# A nanobody interface on a DUF3768 protein

The surface covered by the nanobody has two parts: a run of loop residues, whose backbone is available for hydrogen bonding, and a helical patch where aromatic and charged side chains lie together. It belongs to the target, a DUF3768 domain-containing protein from Agrobacterium vitis.

Target sequence: METVPLPHGEAINFVNDCKRKSAKILGMELVYRRGGDLVLDNKNIVDFTMINYETRDWSSDADFLLRYLRDEGDHDALFVIVYE

Starting nanobody: DVQLVESGGGLVNPGGSLRLSCAASGRSVSLSNMGWFRQAPGKEREFVVAINAFGSTSDAVSLEGRFTISRDNAKNTVYLQINSLRPEDTAVYYCASARIITYRVLTSQEDYDYWGQGTLVTVSS

Folding the sequences together gives this model.
């Protein structure tokens, strides 16, 4: 599943909701408005999928994403969160 | 704007040790996939060691574990520890950062988007 593109504050709220509901986050992509269109920045990706998958504490992935949004998240970007 | 500045290079004796530093700005090392590469005179740039944003590392097997990456998040700095230095370790050493954040440890130079200017390590004979 993936979200619609969310503003920074709504992205934070969605990640917190995923933690509360135990929904697994798979990653996040950044999208920018350019001339009325939405353009994916395919080099600004957070990807939590693993080469060899093992049981993962998805809560730590959500916490990483909250840190990223707080410290690195561009308030002019929109965020598409990919989840299960 | 991301900047990476390497330091700590110099002339060292064989068998010695050296620690290189990579000071980052514009990007947090704790949220980044980072790597060290080197280029000896007349050779192509080669992978040395890398760390992902989550703390996992991988090094080039040919270097026999003599090269270790670490980071200091408070100083926003990445280190390269080089032990048992040999004349063939003479090279310019480069710090690199990838824009993608992933659990994979990135070992190819094409994976990296930001590069420092390098620091020269010379191992005397």
């Amino acid at each position: 599943m993936e979200t619609v593109p969310l503003p920074h504050g709504e992205a934070i709220n969605f990640v917190n909701d995923c933690k509360r509901k135990s929904a697994k986050i798979l990653g996040m992509e950044l999208v920018y408005r350019r001339g009325g269109d939405l353009v994916l920045d395919n080099k600004n990706i957070v990807d939590f999928t693993m080469i060899n998958y093992e049981t993962r504490d998805w809560s730590s992935d959500a916490d990483f994403l909250l840190r990223y949004l707080r410290d690195e998240g561009d308030h002019d970007a929109l965020f598409v969160i990919v989840y299960e | 704007d991301v900047q990476l500045v390497e330091s700590g290079g110099g002339l060292v004796n064989p068998g010695g040790s050296l620690r290189l530093s990579c000071a980052a700005s514009g990007r947090s090392v704790s949220l980044s996939n980072m790597g060290w590469f080197r280029q000896a005179p007349g050779k192509e740039r080669e992978f040395v060691v890398a760390i992902n944003a989550f703390g996992s590392t991988s090094d080039a097997v040919s270097l026999e574990g003599r090269f270790t990456i670490s980071r200091d998040n408070a100083k926003n700095t990445v280190y390269l520890q080089i032990n048992s230095l040999r004349p063939e370790d003479t090279a310019v050493y480069y710090c690199a950062s990838a824009r993608i954040i992933t659990y994979r440890v990135l070992t190819s130079q094409e994976d990296y988007d930001y590069w420092g200017q390098g620091t020269l390590v010379t191992v005397s004979s």

The 125-residue binder meets this surface with its three variable loops, CDR1, CDR2 and CDR3. Residues are numbered sequentially along each chain, not by an antibody scheme. Every structure and every effect on binding described here is predicted by computation, not measured. Each trial modifies the best design so far and is compared with it.

## CDR1 and the helical patch

The first trial changes binder glycine 26 to lysine and serine 30 to glycine, and computed binding is essentially unchanged. Position 26 only grazes target Glu72, before and after. Position 30 loses its hydrogen bonds to target Arg67, while binder Ser28 gains one to target Glu72, perhaps in compensation. Neither replacement is kept.

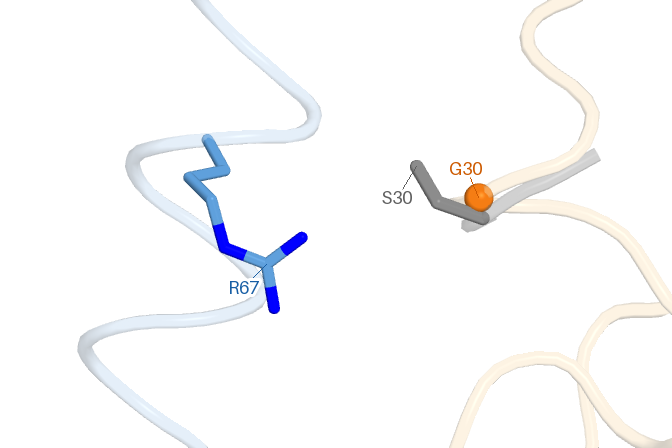
Serine 30 to glycine beside target Arg67, with the old side chain in gray, the new in orange and target residues in blue. Only one of the repeated predictions is pictured each time, with dashes for its possible hydrogen bonds; the discussion ignores those that don't recur across predictions.

Changing binder leucine 31 to phenylalanine is predicted to stabilize the complex. Leucine rests against target Phe64 and Glu72; the ring keeps both and also reaches target Arg67, Tyr68 and Asp71. A broad aromatic side chain probably covers this patch more fully, outweighing a lost backbone hydrogen bond from binder Ser30 to target Arg67. Phe31 is carried forward.

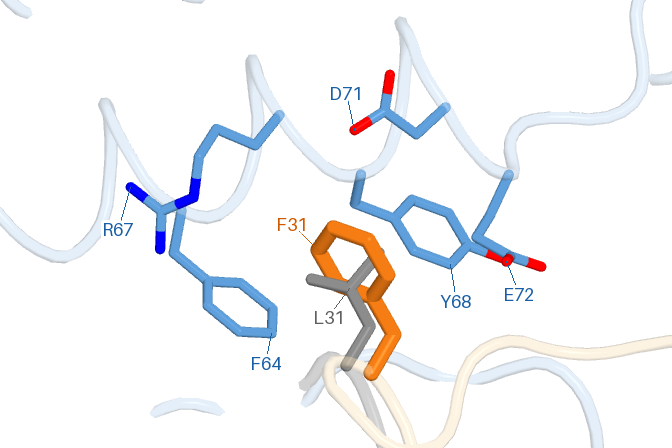
Leucine 31 to phenylalanine among target Phe64, Arg67, Tyr68, Asp71 and Glu72.

## CDR3 along the target's loop residues

With binder arginine 99 to proline, computed binding goes down. Contact with target Lys43 survives, and binder Tyr114 now lies against that lysine and hydrogen-bonds to it, but the salt bridge to target Asp41 disappears. The cost could reflect that loss or proline's constrained backbone, which has no amide hydrogen to donate. Arginine stays.

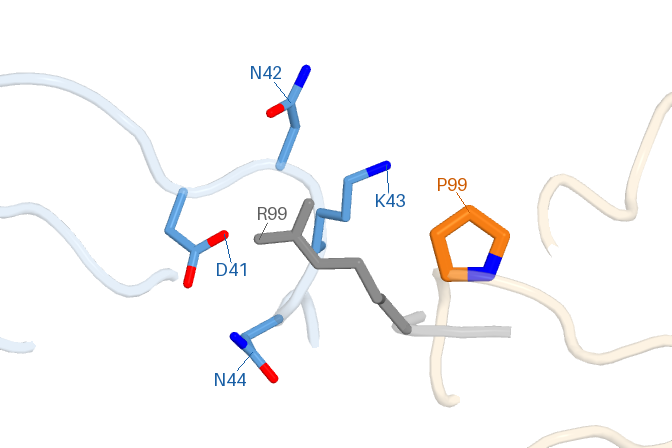
Arginine 99 to proline near target Asp41, Asn42, Lys43 and Asn44.

The predicted effect of binder isoleucine 100 to phenylalanine is negative. Either side chain lies against target Ile45, so the larger ring finds no new partner. The contacts do not explain the decline, and isoleucine is retained.

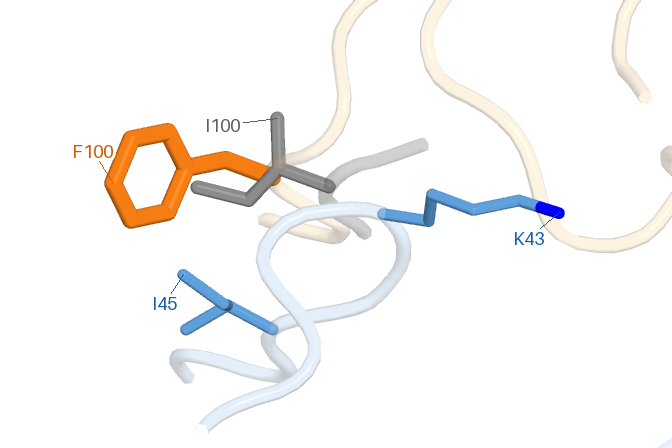
Isoleucine 100 to phenylalanine beside target Lys43 and Ile45.

Changing binder tyrosine 103 to phenylalanine is predicted to destabilize the complex severely. Tyrosine contacts target Phe48, Met50, Arg56 and Asp61 and hydrogen-bonds to the aspartate, whereas the variant cannot be placed reliably and is dropped. Only a hydroxyl is removed, which suggests that a large, wholly nonpolar ring is poorly suited to this partly charged site.

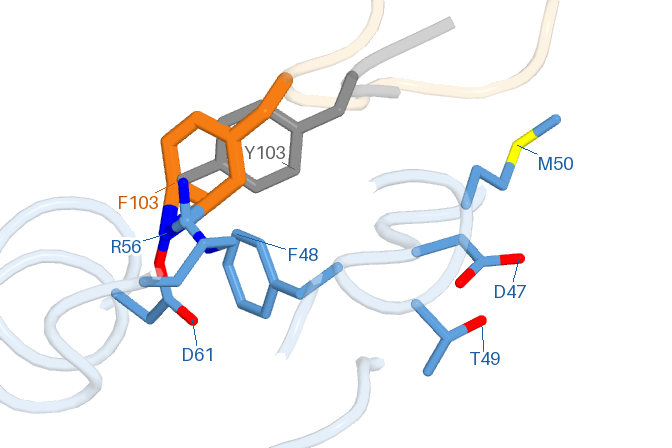
Tyrosine 103 to phenylalanine with target Phe48, Met50, Arg56 and Asp61.

## CDR1 and CDR3 together

A binder combining phenylalanine 31 to aspartate with tyrosine 103 to leucine is expected to be much weaker. No dependable arrangement of the complex emerges, and the pair is discarded. Aspartate would bring negative charge near target Asp71 and Glu72, where the ring sits, and leucine offers nothing polar to target Arg56 or Asp61. Either or both could be responsible.

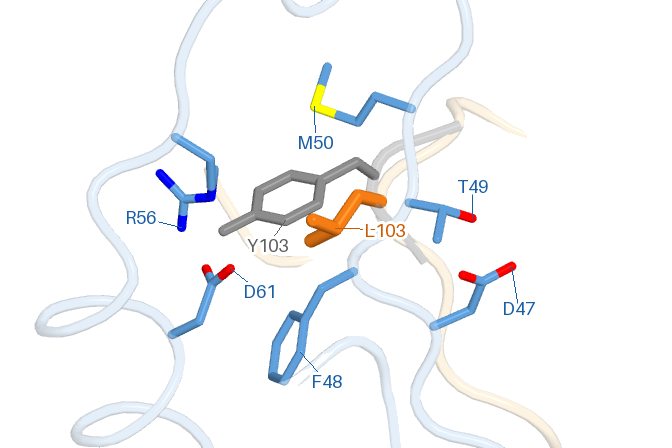
Tyrosine 103 to leucine, with the variant laid onto the earlier pose, near target Phe48, Met50, Arg56 and Asp61.

When binder arginine 27 to lysine is paired with tyrosine 103 to histidine, computed binding goes up. Arg27 merely brushes target Glu72, but Lys27 hydrogen-bonds to target Asn44 and the backbone of target Lys43. His103 sits against target Phe48, Ile51 and Arg56, keeping the hydrogen bond to target Asp61 and adding one to the arginine, plausibly because its ring can both donate and accept.

Elsewhere, binder Val2 meets target Lys43, and binder Ser28 gains packing and a hydrogen bond with target Glu72. Both replacements are carried forward, although this trial cannot divide the credit between them.

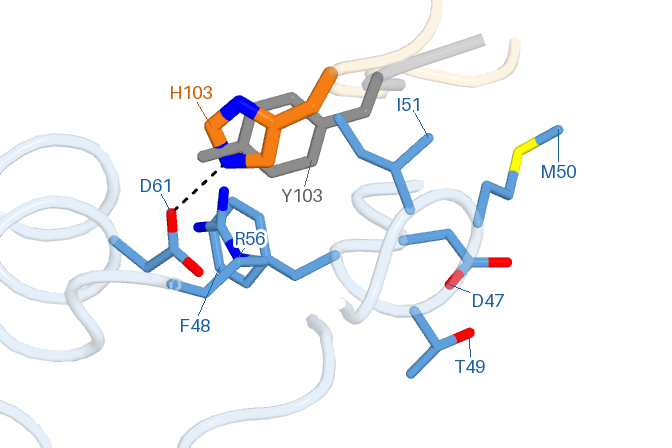
Tyrosine 103 to histidine among target Phe48, Ile51, Arg56 and Asp61.

## Around target Phe64 and Lys43

In CDR2, phenylalanine 54 to methionine has a negative predicted effect and is not kept. Methionine touches the same target residues, Phe48 and Phe64, and binder Thr102 gains a hydrogen bond to the backbone of target Asp47. The contacts thus show no obvious loss, though a flexible chain may fit these aromatic partners less well than a rigid ring.

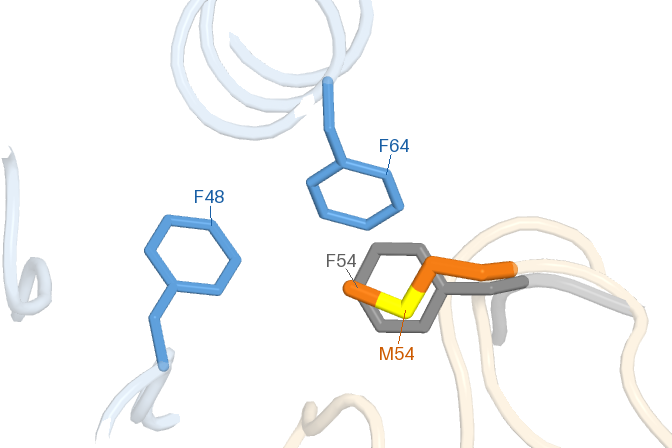
Phenylalanine 54 to methionine beside target Phe48 and Phe64.

Reverting binder lysine 27 to arginine is predicted to destabilize the complex. Arginine makes the same hydrogen bonds to target Lys43 and Asn44. However, binder Val2 parts from target Lys43 and binder Thr102 from target Met50, while binder His103 gains packing against target Asp61. This isolates a benefit of lysine, which stays; its smaller tip may let the surrounding residues settle better.

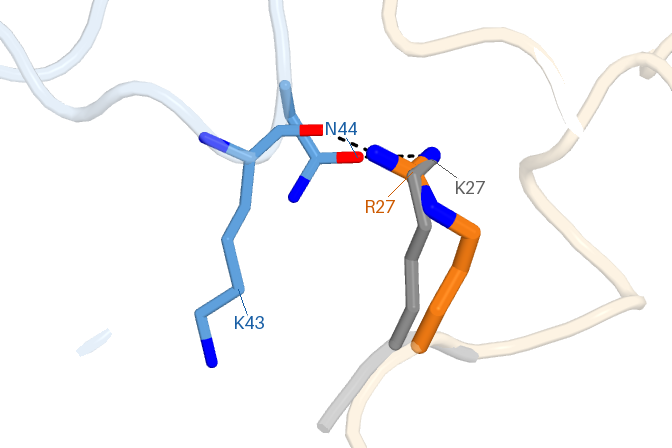
Lysine 27 to arginine beside target Lys43 and Asn44.

With binder phenylalanine 54 to valine, computed binding goes down sharply. Valine touches target Phe64 and Arg67 but loses target Phe48. Contacts also shift in the other loops, with binder Gly26 hydrogen-bonding to target Lys43 and binder His103 meeting target Phe64. The short, branched side chain seems unable to span the aromatic pair, letting the binder reseat. Phe54 remains.

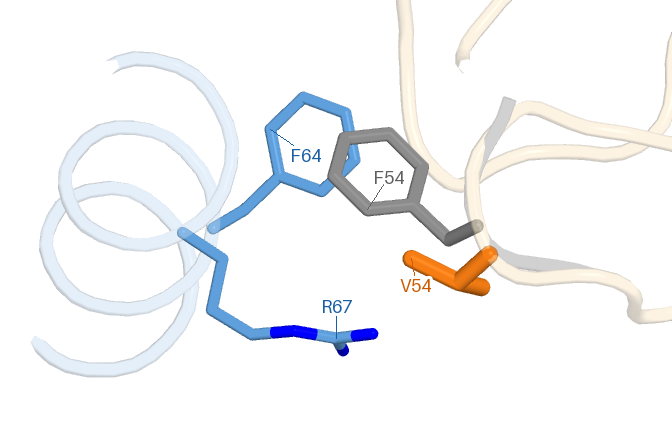
Phenylalanine 54 to valine, with the old binder laid onto the new pose, near target Phe64 and Arg67.

Changing binder arginine 99 to serine leaves computed binding about level. In the best design so far, Arg99 no longer forms its earlier salt bridge; it lies against target Asn42 and Lys43 and pairs backbone to backbone with target Ile45. Serine preserves that pairing and the lysine contact, and hydrogen-bonds to the backbone of target Asn42. The main chain may therefore matter more than the charge here. Serine is not adopted.

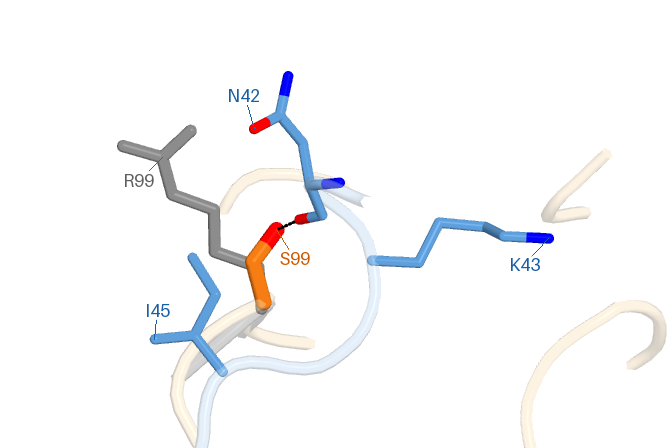
Arginine 99 to serine with target Asn42, Lys43 and Ile45.

The CDR2 replacement alanine 53 to methionine has a strongly negative predicted effect. Alanine touches only target Phe64. Methionine also reaches target Phe48, but binder Phe54 loses its own contact with that ring. The longer side chain probably crowds out a useful neighbor, and it is rejected.

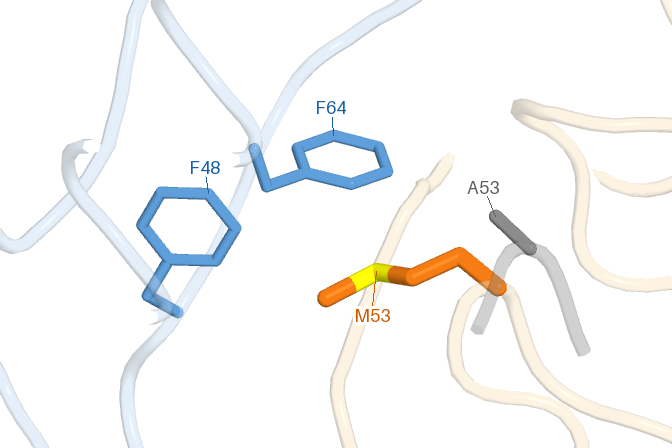
Alanine 53 to methionine beside target Phe48 and Phe64.

At the end of CDR3, tyrosine 114 to glycine is expected to give a weaker binder. Tyrosine only skims target Asn42 and Lys43, and glycine makes no lasting contact. Yet binder Lys27 also loses its hydrogen bonds to target Lys43 and Asn44, and binder Val2 leaves target Lys43. The ring may brace this corner of the nanobody, and tyrosine is retained.

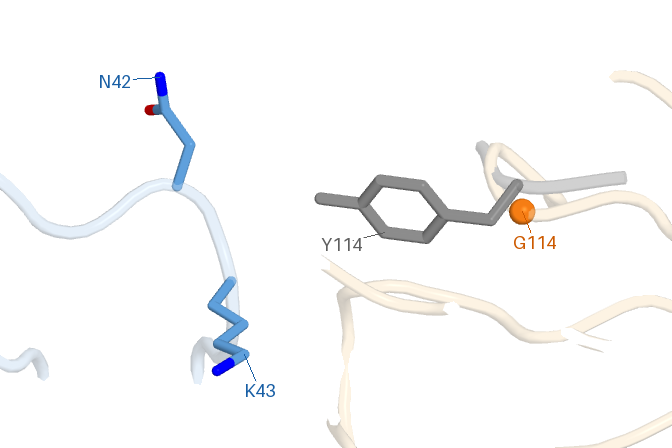
Tyrosine 114 to glycine near target Asn42 and Lys43.

Changing binder alanine 53 to tryptophan is predicted to destabilize the complex greatly. Alanine fits against target Phe64, whereas the variant has no trustworthy bound structure and is set aside. As with methionine, excess bulk is the likely cause.

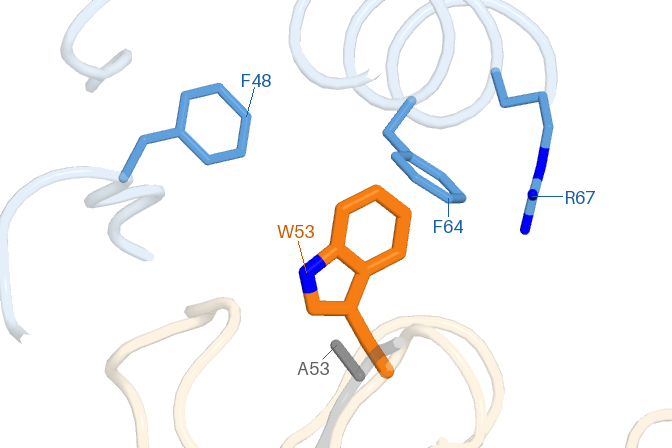
Alanine 53 to tryptophan with target Phe48, Phe64 and Arg67.

## The CDR2 and CDR3 face

For binder histidine 103 to proline, the predicted effect is roughly neutral. Proline keeps the packing against target Phe48, Ile51 and Arg56 but gives up the hydrogen bonds to target Arg56 and Asp61. Those bonds appear dispensable in this variant, perhaps because a compact residue that stiffens the loop makes up for them. Histidine stays.

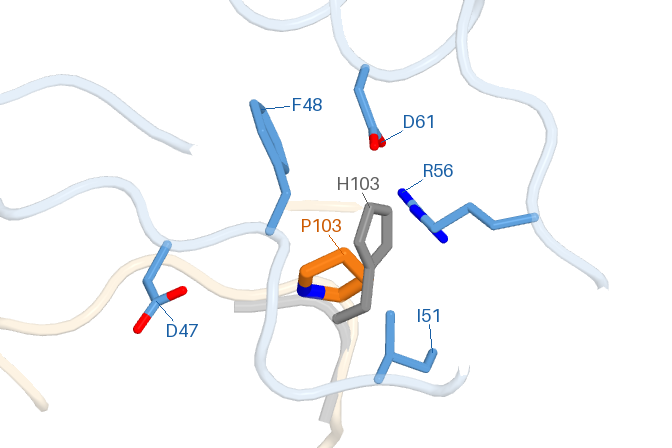
Histidine 103 to proline among target Phe48, Ile51, Arg56 and Asp61.

Together, binder alanine 53 to proline and tyrosine 114 to phenylalanine have a positive predicted effect. Pro53 maintains the contact with target Phe64, while Phe114 settles against target Lys43, which tyrosine only grazes. Proline may steady CDR2 with little added bulk, and phenylalanine may suit the lysine's hydrocarbon stem. Both are carried forward, with their separate contributions unknown.

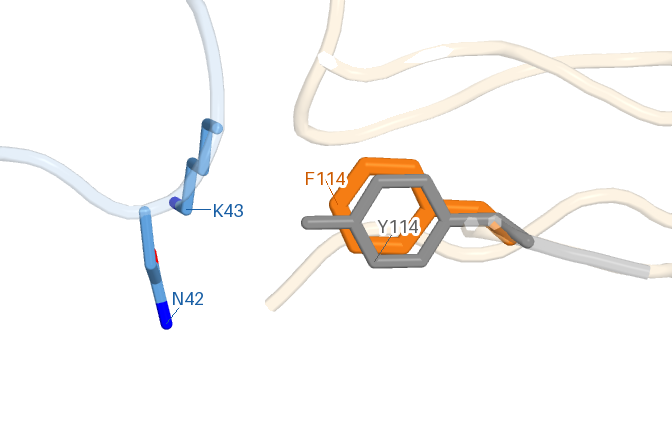
Tyrosine 114 to phenylalanine beside target Asn42 and Lys43.

The replacement of binder isoleucine 101 to arginine sends computed binding far down. Isoleucine nestles among target Asn44, Val46, Phe64 and Tyr68, and its backbone pairs with those of target Ile45 and Asp47. The variant cannot be positioned with confidence and is discarded. A long, charged side chain presumably does not suit this largely hydrophobic junction of loop and helix.

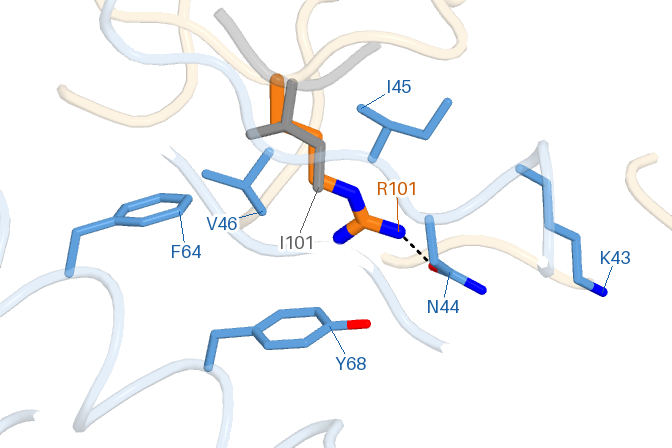
Isoleucine 101 to arginine among target Asn44, Ile45, Val46, Phe64 and Tyr68.

With alanine 98 to serine in CDR3, the nanobody is expected to be a stronger binder. Both residues make only glancing contact with target Lys43. Binder Thr102 gains a hydrogen bond to the backbone of target Asp47, while binder Ser28 loses one to target Glu72 and binder Ile101 parts from target Tyr68. The new bond also appears in unfavorable variants, so the contacts do not explain the gain. Ser98 is kept.

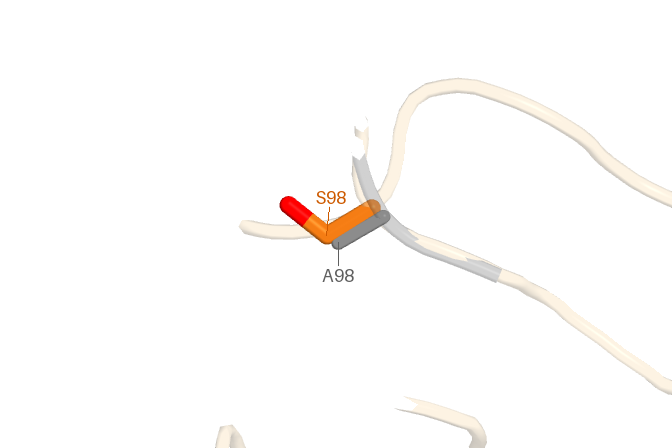
Alanine 98 to serine, with no target residue near enough to be drawn.

Combining binder histidine 103 to tyrosine with arginine 104 to proline is predicted to destabilize the complex. Tyrosine keeps the hydrogen bond to target Asp61 but lacks the one to target Arg56, and proline, like arginine, lies against target Met50 and Ile51. The larger ring or the restricted backbone could be at fault. Neither replacement is retained.

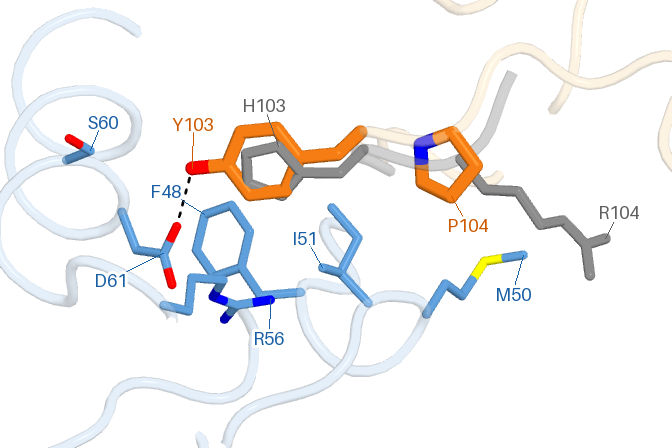
Histidine 103 to tyrosine and arginine 104 to proline near target Met50, Ile51, Arg56 and Asp61.

## The interface as a whole

The best design overall differs from the start by Lys27, Phe31, Pro53, Ser98, His103 and Phe114. It is expected to be a much stronger binder, and its interface is modelled with confidence.

Final nanobody: DVQLVESGGGLVNPGGSLRLSCAASGKSVSFSNMGWFRQAPGKEREFVVAINPFGSTSDAVSLEGRFTISRDNAKNTVYLQINSLRPEDTAVYYCASSRIITHRVLTSQEDYDFWGQGTLVTVSS

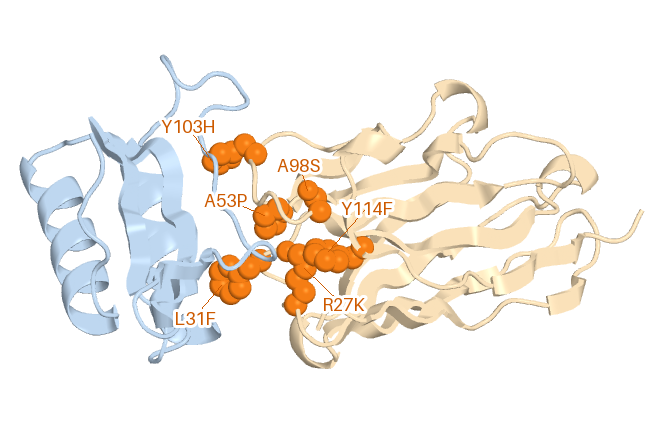
The final complex, with the target in pale blue, the binder in pale orange and side chains that differ from the start as orange spheres.

The predictions favor a binder that surrounds target Phe64 with hydrophobic side chains of suitable size: phenylalanine at positions 31 and 54, a compact proline or alanine at 53, and isoleucine at 101. Along the target's loop, they favor backbone pairing through binder positions 99 and 101, with isoleucine between them and serine at 98. Around target Lys43, they prefer lysine to arginine at binder position 27 and an aromatic ring at 114. Near target Arg56 and Asp61, histidine suits binder position 103, and proline does about as well.

The largest predicted penalties in the binder come with bulk at 53, valine at 54, arginine at 101, phenylalanine at 103, and the pairing of aspartate at 31 with leucine at 103. Methionine at 54, proline at 99, phenylalanine at 100 and glycine at 114 cost less, but the predictions favor avoiding them too.